A lysine on a helix near the end of the target chain sits at the center of this site, offering a positive tip for pairing and a long hydrocarbon stem for packing. The target is subunit IIB of a bacterial PTS fructose transporter, possibly a single domain of it, and the binder is a nanobody. Every structure and outcome here is computed, and none has been measured.

Target sequence: MKIVGVTSCPSGVAHTYMAAEALQNAGEEKGYEVHIETQGAGGADNTLTVEQIADADYVVLTNDTSIRGIQRFKGKKVIELSSTVIIEKSGALMNKLAKM

Starting nanobody: QVQLQESGGGLVQAGGSLRLSCAASGGDFSKYDFGWFRQAPGKEREFVAASIPKGGSIYYADSVRGRFTISRDNAKNTVYLEMNSLKPEDTAVYYCAADPIKIPRPDDPDSWLFWGQGTQVTVSS

Folding the sequences together gives this model.
């Protein structure tokens, strides 16, 4: 299972990075390959490559604020959740994806 | 994101009826799959019923088929479980579940991301 994601929040600080960490940890616990781009106040980190996006089985995006470059995910299986839900329920999300 | 609040539980005699309500807020109600689960003391959470709006599919556990009815009221953003011919075996905490993503196995609790806090149903003999 290959997961890519983009996290962003209105302040571009705590929730952006907490959601990215939650997805990374939950996906790794399931044995998934996980790549998360953060779009924080100072710009993007871990910008997803074309190959990572093309190979992904699912794309997880925060919906707290707009995601730069969302067109990269056209045609992908996109899941949109708030950063708070991702922080609280990333384990449940990864369990669900295993069964889809 | 969706929040769920169950109500309508209580004490009822065997053979009686109850209607549970699950009020949903914080999302587009029409796009969510909804389900009911229950958990008796010392047992795992078990599937009761599901309403899947895509395709109009409705599912029931065999133990409740013909006695329970799941329904929706889009105007009130509420899902119902009408429970008739209640038995002591129906005693449990009843949970509403919701999901905005495809449900591959509605009878599996792991298929569902969002849960209410539950309402107690007690059926006396």
């Amino acid at each position: 299972m290959k997961i890519v994601g983009v996290t962003s929040c209105p302040s571009g600080v705590a929730h952006t990075y907490m959601a990215a960490e939650a997805l990374q940890n939950a996906g790794e616990e399931k044995g998934y390959e996980v790549h998360i781009e953060t779009q924080g106040a100072g710009g993007a980190d871990n910008t997803l490559t074309v190959e990572q996006i093309a190979d992904a089985d699912y794309v997880v995006l925060t919906n707290d604020t707009s995601i730069r470059g969302i067109q990269r995910f056209k045609g992908k299986k996109v899941i949109e959740l708030s950063s708070t839900v991702i922080i609280e329920k990333s384990g449940a999300l990864m369990n669900k994806l295993a069964k889809m | 994101q969706v929040q769920l609040q169950e109500s309508g539980g209580g004490l009822v005699q065997a053979g009686g009826s109850l209607r549970l309500s699950c009020a949903a807020s914080g999302g587009d109600f029409s796009k969510y799959d909804f389900g009911w689960f229950r958990q008796a003391p010392g047992k795992e959470r078990e599937f009761v019923a599901a309403s899947i709006p895509k395709g109009g599919s409705i599912y029931y556990a065999d133990s409740v088929r013909g006695r329970f009815t799941i329904s929706r009221d889009n105007a009130k953003n509420t899902v119902y479980l009408e429970m008739n011919s209640l038995k002591p075996e129906d005693t449990a905490v009843y949970y509403c579940a919701a999901d905005p993503i495809k449900i591959p196995r509605p009878d599996d609790p792991d298929s569902w991301l969002f849960w209410g806090q539950g309402t107690q149903v007690t059926v006396s003999s």

Numbering runs sequentially along each chain, without an antibody scheme. That lysine is target Lys96, and the binder approaches it with its CDR3 loop. Binder Asp99 forms a salt bridge to it, Lys102 and Ser111 make backbone hydrogen bonds with it, and Ile101 and Leu113 pack against it. Binder Asp108 and Asp110 pair with target Lys99, while Phe114 and framework Gln1 reach target Val85. Every mutation is in the binder, and each mutant is built on and compared with the template, the best design so far.

What does Ser111Lys do in CDR3?

Result: The mutant is predicted to bind worse. Serine makes a backbone hydrogen bond with target Lys96, whereas the lysine variant has no reliable pose. A long, positive side chain probably fits poorly near target Lys96 and Lys99.

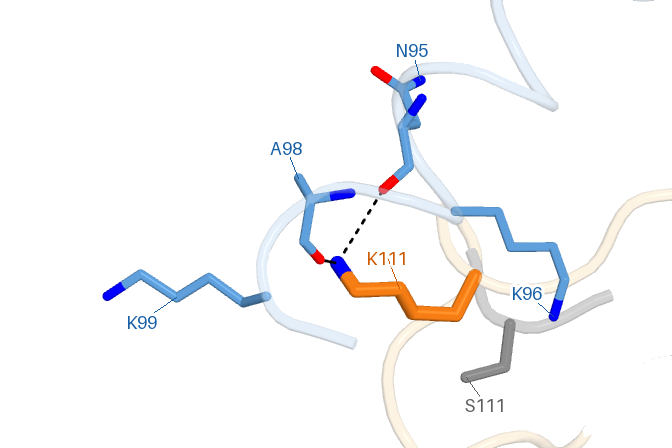
Ser111Lys near target Lys96 and Lys99, with the old side chain gray, the new one orange and target residues blue. Here and below, any dashes link polar atoms that lie close in one sampled model; only those that persist from model to model count as bonds in the text.

How does an aromatic ring fare in Ile101Tyr?

Result: Predicted binding is essentially unchanged, so the template stays. Isoleucine packs against target Ile79, Lys96 and Met100. Tyrosine keeps only Ile79 of these but hydrogen-bonds to the backbone of target Glu80, while binder Leu113 and Phe114 pick up target Leu81. Gains and losses appear to cancel.

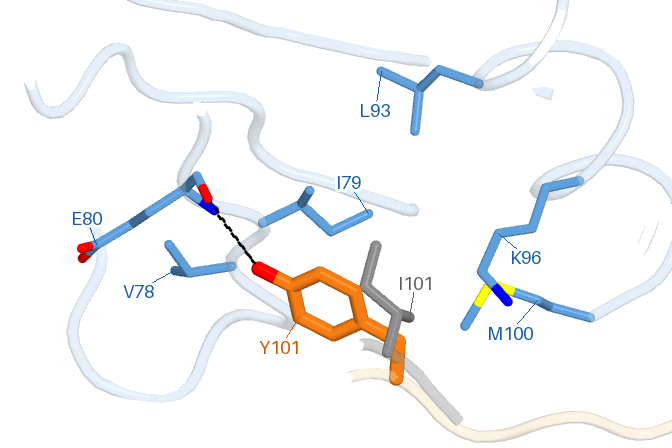
Ile101Tyr among target Ile79, Glu80, Lys96 and Met100.

What about Ile101Val/Asp108Tyr?

Result: The pair is computed to be unfavorable, and its placement is uncertain. Valine offers less surface to target Ile79, Lys96 and Met100, and tyrosine lacks the charge that pairs Asp108 with target Lys99. Either could be responsible.

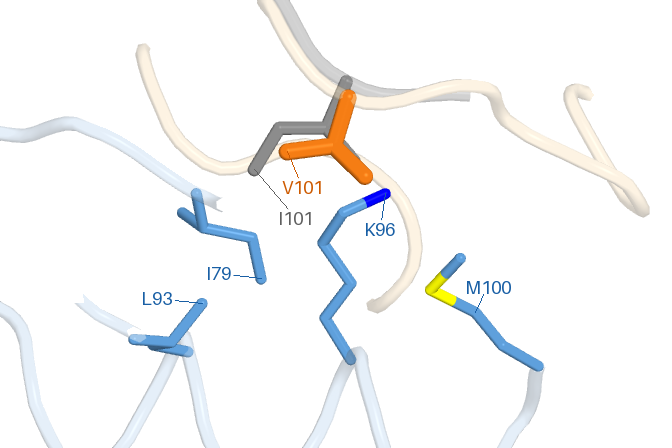
Ile101Val near target Ile79, Lys96 and Met100.

How do two leucines do in Asp99Leu/Ile103Leu?

Result: Worse binding is predicted, without a dependable pose. Binder Ile103 only grazes target Lys96, but Asp99 forms a salt bridge with it that leucine cannot make. The missing charge is a plausible cause, though it is not tested alone.

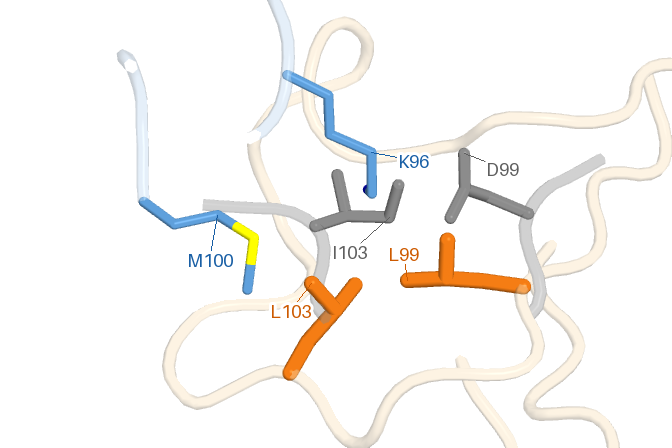
Asp99Leu/Ile103Leu near target Lys96 and Met100.

What follows from Leu113Gly/Phe114Ile, at the end of CDR3?

Result: This mutant is predicted to bind worse. In the template, Leu113 lies against target Ala92, Leu93 and Lys96, and Phe114 covers target Val85 and Lys89. The mutant cannot be placed confidently, perhaps because losing a side chain and a ring leaves too little nonpolar surface.

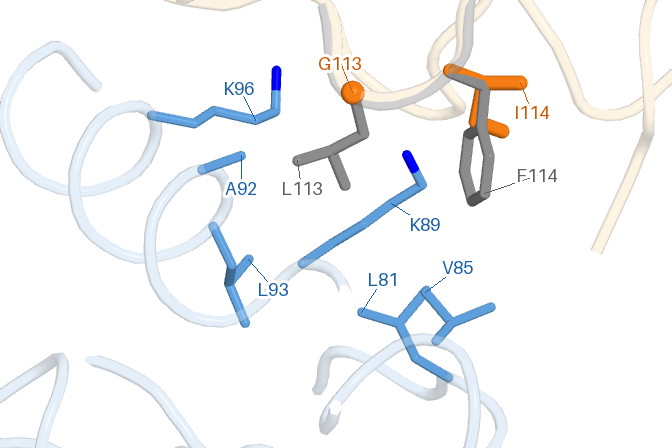
Leu113Gly/Phe114Ile laid onto the template's pose, by target Val85, Lys89, Ala92 and Leu93.

What happens with Asp110Leu?

Result: The mutation is computed to be unfavorable, and no convincing pose emerges. Aspartate both packs against target Lys99 and forms a salt bridge with it. Leucine could offer only the packing, which suggests that the charge matters.

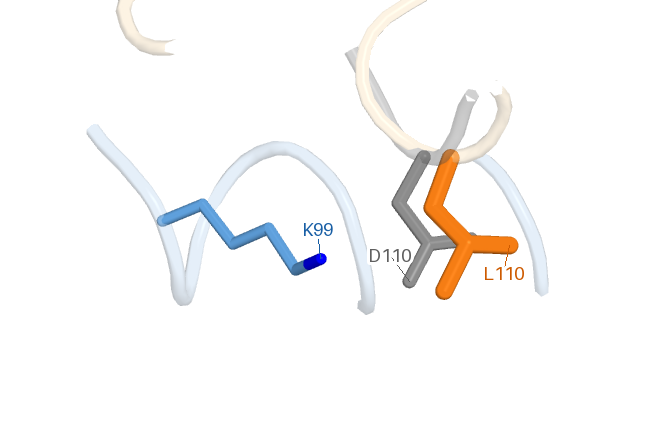
Asp110Leu beside target Lys99.

How does the site respond to Ile101Thr/Leu113Lys?

Result: The prediction is for worse binding, with the pose unresolved. Both original residues flank target Lys96, with Ile101 also on target Ile79 and Met100, and Leu113 on target Ala92 and Leu93. A hydroxyl and a positive charge probably suit these greasy surfaces poorly, although their effects cannot be separated.

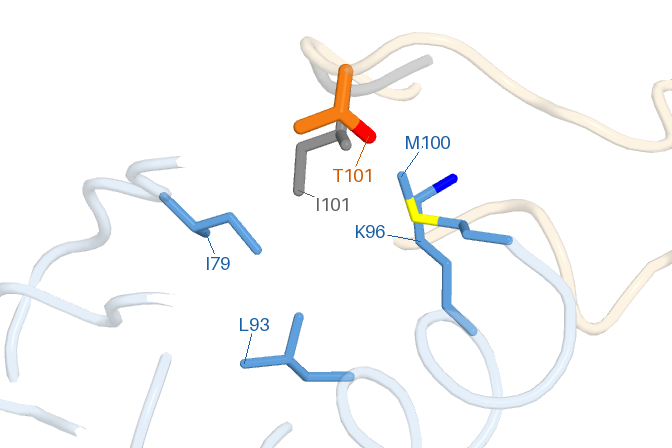
Ile101Thr laid onto the template's pose, near target Ile79, Lys96 and Met100.

And Ile103Leu/Leu113Tyr?

Result: This combination is predicted to bind worse and has no trustworthy pose. Tyrosine may be too bulky where Leu113 meets target Ala92 and Leu93. However, leucine at binder position 103, on the fringe of target Lys96, could also contribute.

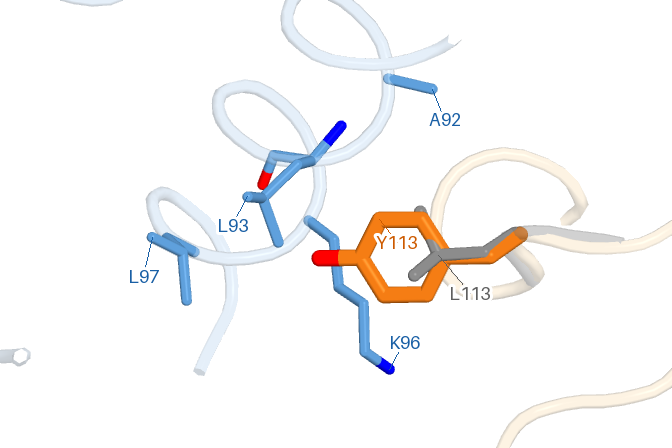
Leu113Tyr laid onto the template's pose, by target Ala92, Leu93 and Lys96.

What does removing one carbon do in Ile103Val?

Result: The mutant is predicted to bind better and becomes the template. Valine, like isoleucine, only brushes target Lys96. The gains lie elsewhere: binder Lys102 now packs against target Met100, and Leu113 against target Leu81 and Lys89. The smaller side chain may let the loop settle more closely.

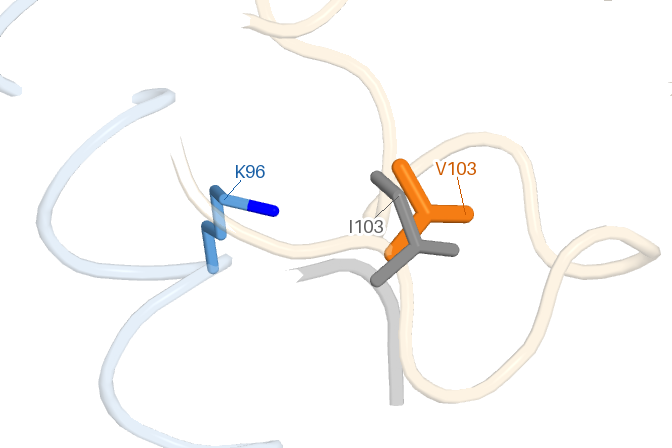
Ile103Val near target Lys96.

What comes of the two charges in Leu113Lys/Phe114Glu?

Result: Far worse binding is predicted, with no credible pose. Leucine and phenylalanine together cover target Leu81, Val85, Lys89, Ala92 and Leu93. Charged groups are costly to strip of water, which probably makes them poor partners for this largely nonpolar patch.

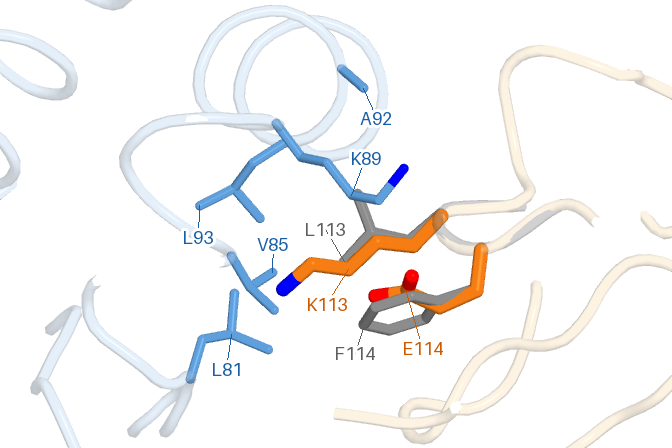
Leu113Lys/Phe114Glu laid onto the template's pose, by target Leu81, Val85, Lys89, Ala92 and Leu93.

How do the rings of Asp110Tyr/Leu113His fare?

Result: They are computed to be strongly unfavorable, leaving the pose in doubt. Tyrosine cannot reproduce the salt bridge to target Lys99, and histidine is more polar than the leucine that rests on target Leu81, Ala92 and Leu93. Both changes may contribute.

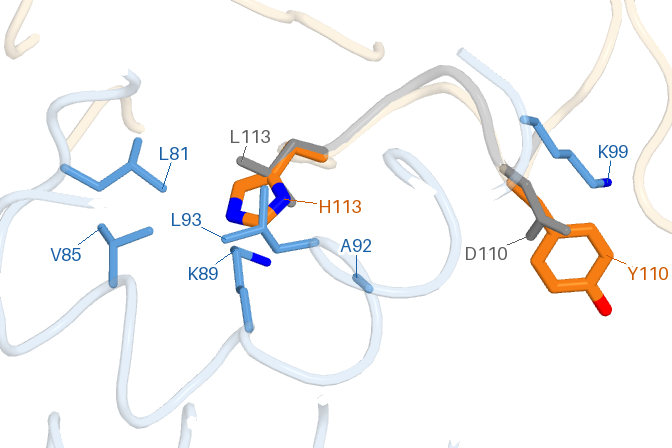
Asp110Tyr/Leu113His laid onto the template's pose, near target Leu81, Ala92, Leu93 and Lys99.

What is the effect of Trp112Tyr?

Result: The mutant is predicted to bind worse. Neither ring holds a steady contact with the target, so the contacts do not explain this. Tryptophan may help support the shape of CDR3.

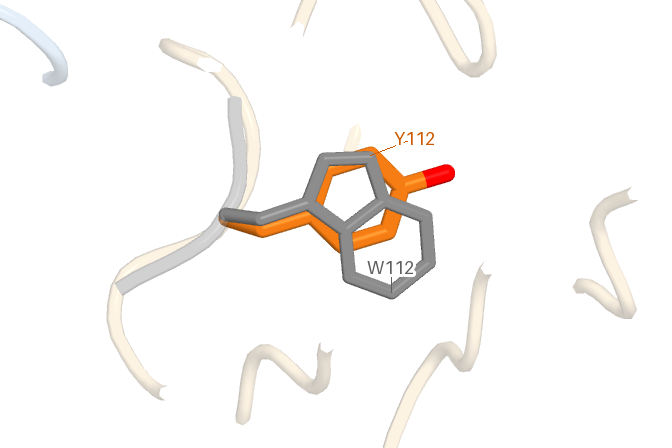
Trp112Tyr, with no target residue close enough to be drawn.

What about Pro100His/Lys102Glu?

Result: The pair is computed to be favorable and is carried forward. Where binder Pro100 has no lasting contact, histidine hydrogen-bonds to the backbone of target Glu80. Glu102 keeps the backbone hydrogen bond with target Lys96 but gives up packing on target Met100, and binder Arg105 gains a hydrogen bond to the backbone of target Lys99. The new bonds may help, as may a negative charge near these lysines, but neither mutation can be credited alone.

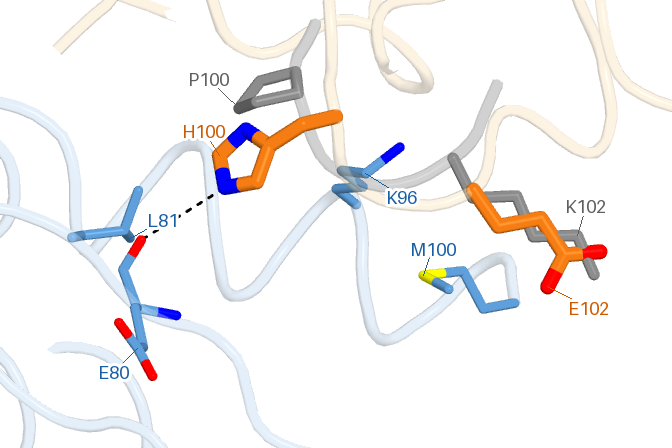
Pro100His/Lys102Glu near target Glu80, Leu81, Lys96 and Met100.

What happens when Pro104Ala/Ser111Pro removes one proline and adds another?

Result: The mutant is predicted to bind far worse and cannot be positioned reliably. Pro104 packs against target Met100, and Ser111 makes a backbone hydrogen bond with target Lys96. Proline restricts the backbone and lacks an amide hydrogen, so it may distort the loop at position 111, though the alanine could share the blame.

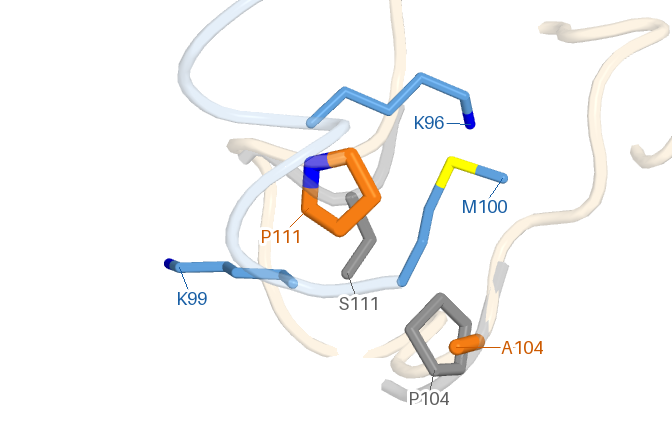
Pro104Ala/Ser111Pro near target Lys96, Lys99 and Met100.

How do two amides do in Asp99Gln/Val103Gln?

Result: This mutant is computed to be highly unfavorable, with no settled pose. Neutral glutamine cannot replace the salt bridge from binder Asp99 to target Lys96. Val103 hardly reaches that lysine, but a longer, polar residue there might also disturb the loop.

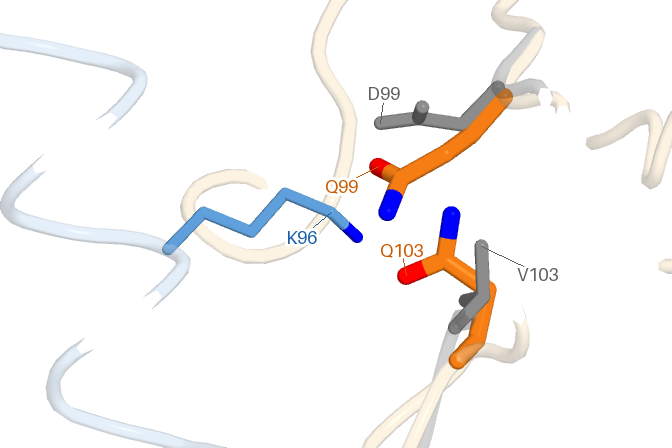
Asp99Gln/Val103Gln laid onto the template's pose, near target Lys96.

What does Pro53Ile/Asp107Asn do, across CDR2 and CDR3?

Result: Better binding is predicted, and both mutations join the template. Neither position touches the target steadily before or after, and binder Asp99 even loses its packing against target Lys96. The contacts leave this gain unexplained.

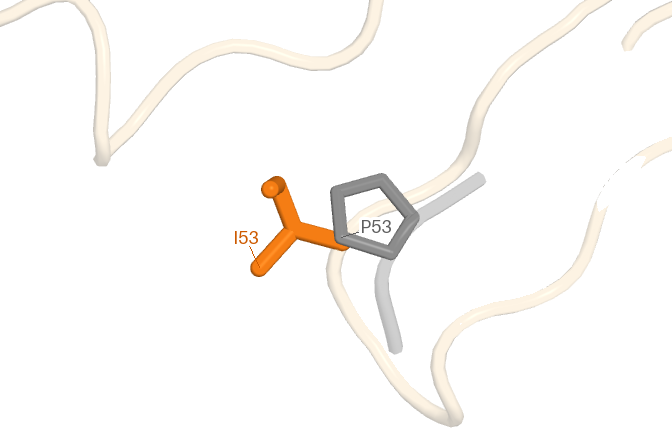
Pro53Ile, with no target residue close enough to be drawn.

And Asp28Thr/Pro104Val, across CDR1 and CDR3?

Result: The mutant is predicted to bind better and takes over as the template. Binder position 28 makes no steady contact in either form. Val104 only skims target Met100, on which proline packs, but binder Ile101 gains a backbone hydrogen bond with target Lys96. A small shift of the loop may be responsible, although the two mutations are not separated.

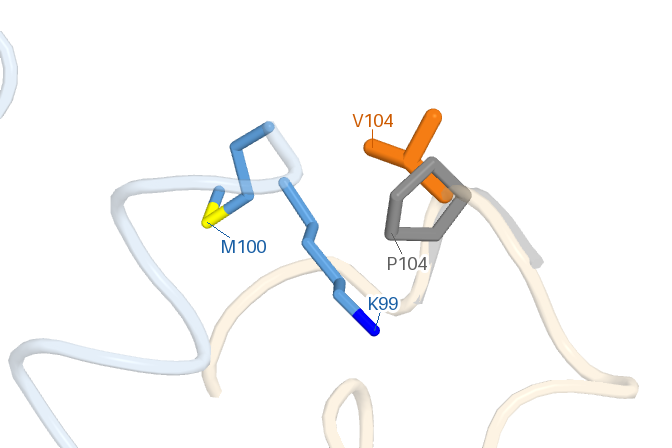
Pro104Val near target Lys99 and Met100.

What does Asp99Glu/Arg105His do?

Result: The pair is computed to be unfavorable, so the template is retained. Glu99 packs against target Lys96 but loses the salt bridge, and His105 scarcely reaches target Lys99, against which arginine packs. Binder Val104 gains packing on target Met100, while Ile101 loses its backbone hydrogen bond. Side-chain length may matter at position 99 as well as charge, though the histidine clouds that inference.

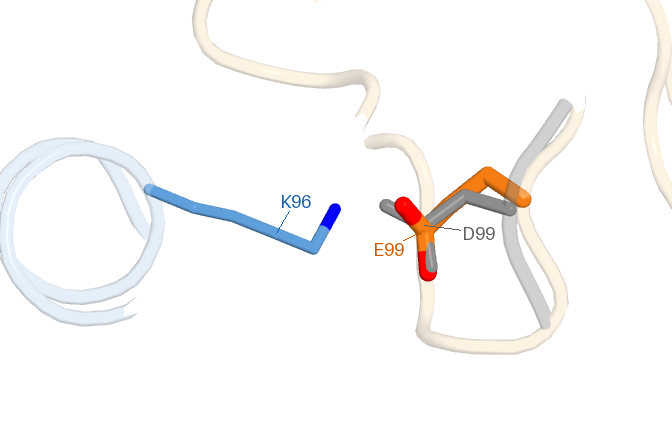
Asp99Glu beside target Lys96.

The best design overall carries Asp28Thr/Pro53Ile/Pro100His/Lys102Glu/Ile103Val/Pro104Val/Asp107Asn. It is predicted to bind far better than the starting nanobody, with a confidently modelled interface.

Final nanobody: QVQLQESGGGLVQAGGSLRLSCAASGGTFSKYDFGWFRQAPGKEREFVAASIIKGGSIYYADSVRGRFTISRDNAKNTVYLEMNSLKPEDTAVYYCAADHIEVVRPNDPDSWLFWGQGTQVTVSS

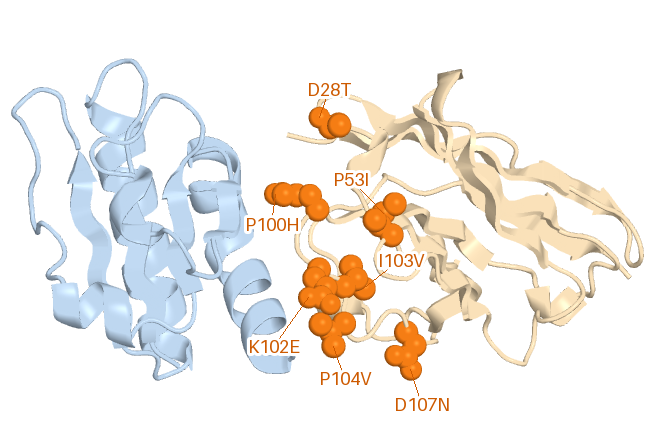
The whole final complex, with the target pale blue, the binder pale orange and side chains that differ from the start shown as orange spheres.

So what does this target want? The predictions favor acids facing its lysines: binder Asp99 for target Lys96, and Asp108 and Asp110 for target Lys99. They also favor a loop whose residues 101, 102 and 111 make backbone hydrogen bonds with target Lys96, and whose His100 reaches the backbone of target Glu80.

Around these, the predictions favor nonpolar cover. Binder Ile101 lies on target Ile79, Lys96 and Met100, with tyrosine a comparable alternative, while Leu113 and Phe114 span target Leu81, Val85, Lys89, Ala92 and Leu93. Valine is preferred at binder position 103, and Trp112 is worth keeping despite its lack of steady contact.

The computed outcomes argue against lysine at binder position 111 and removal of the acid at 110. Less certainly, because the evidence comes from paired mutations, they argue against replacing Asp99 or Asp108, placing proline at 111, shrinking residue 101, and putting charged, polar or very differently sized side chains at 113 and 114.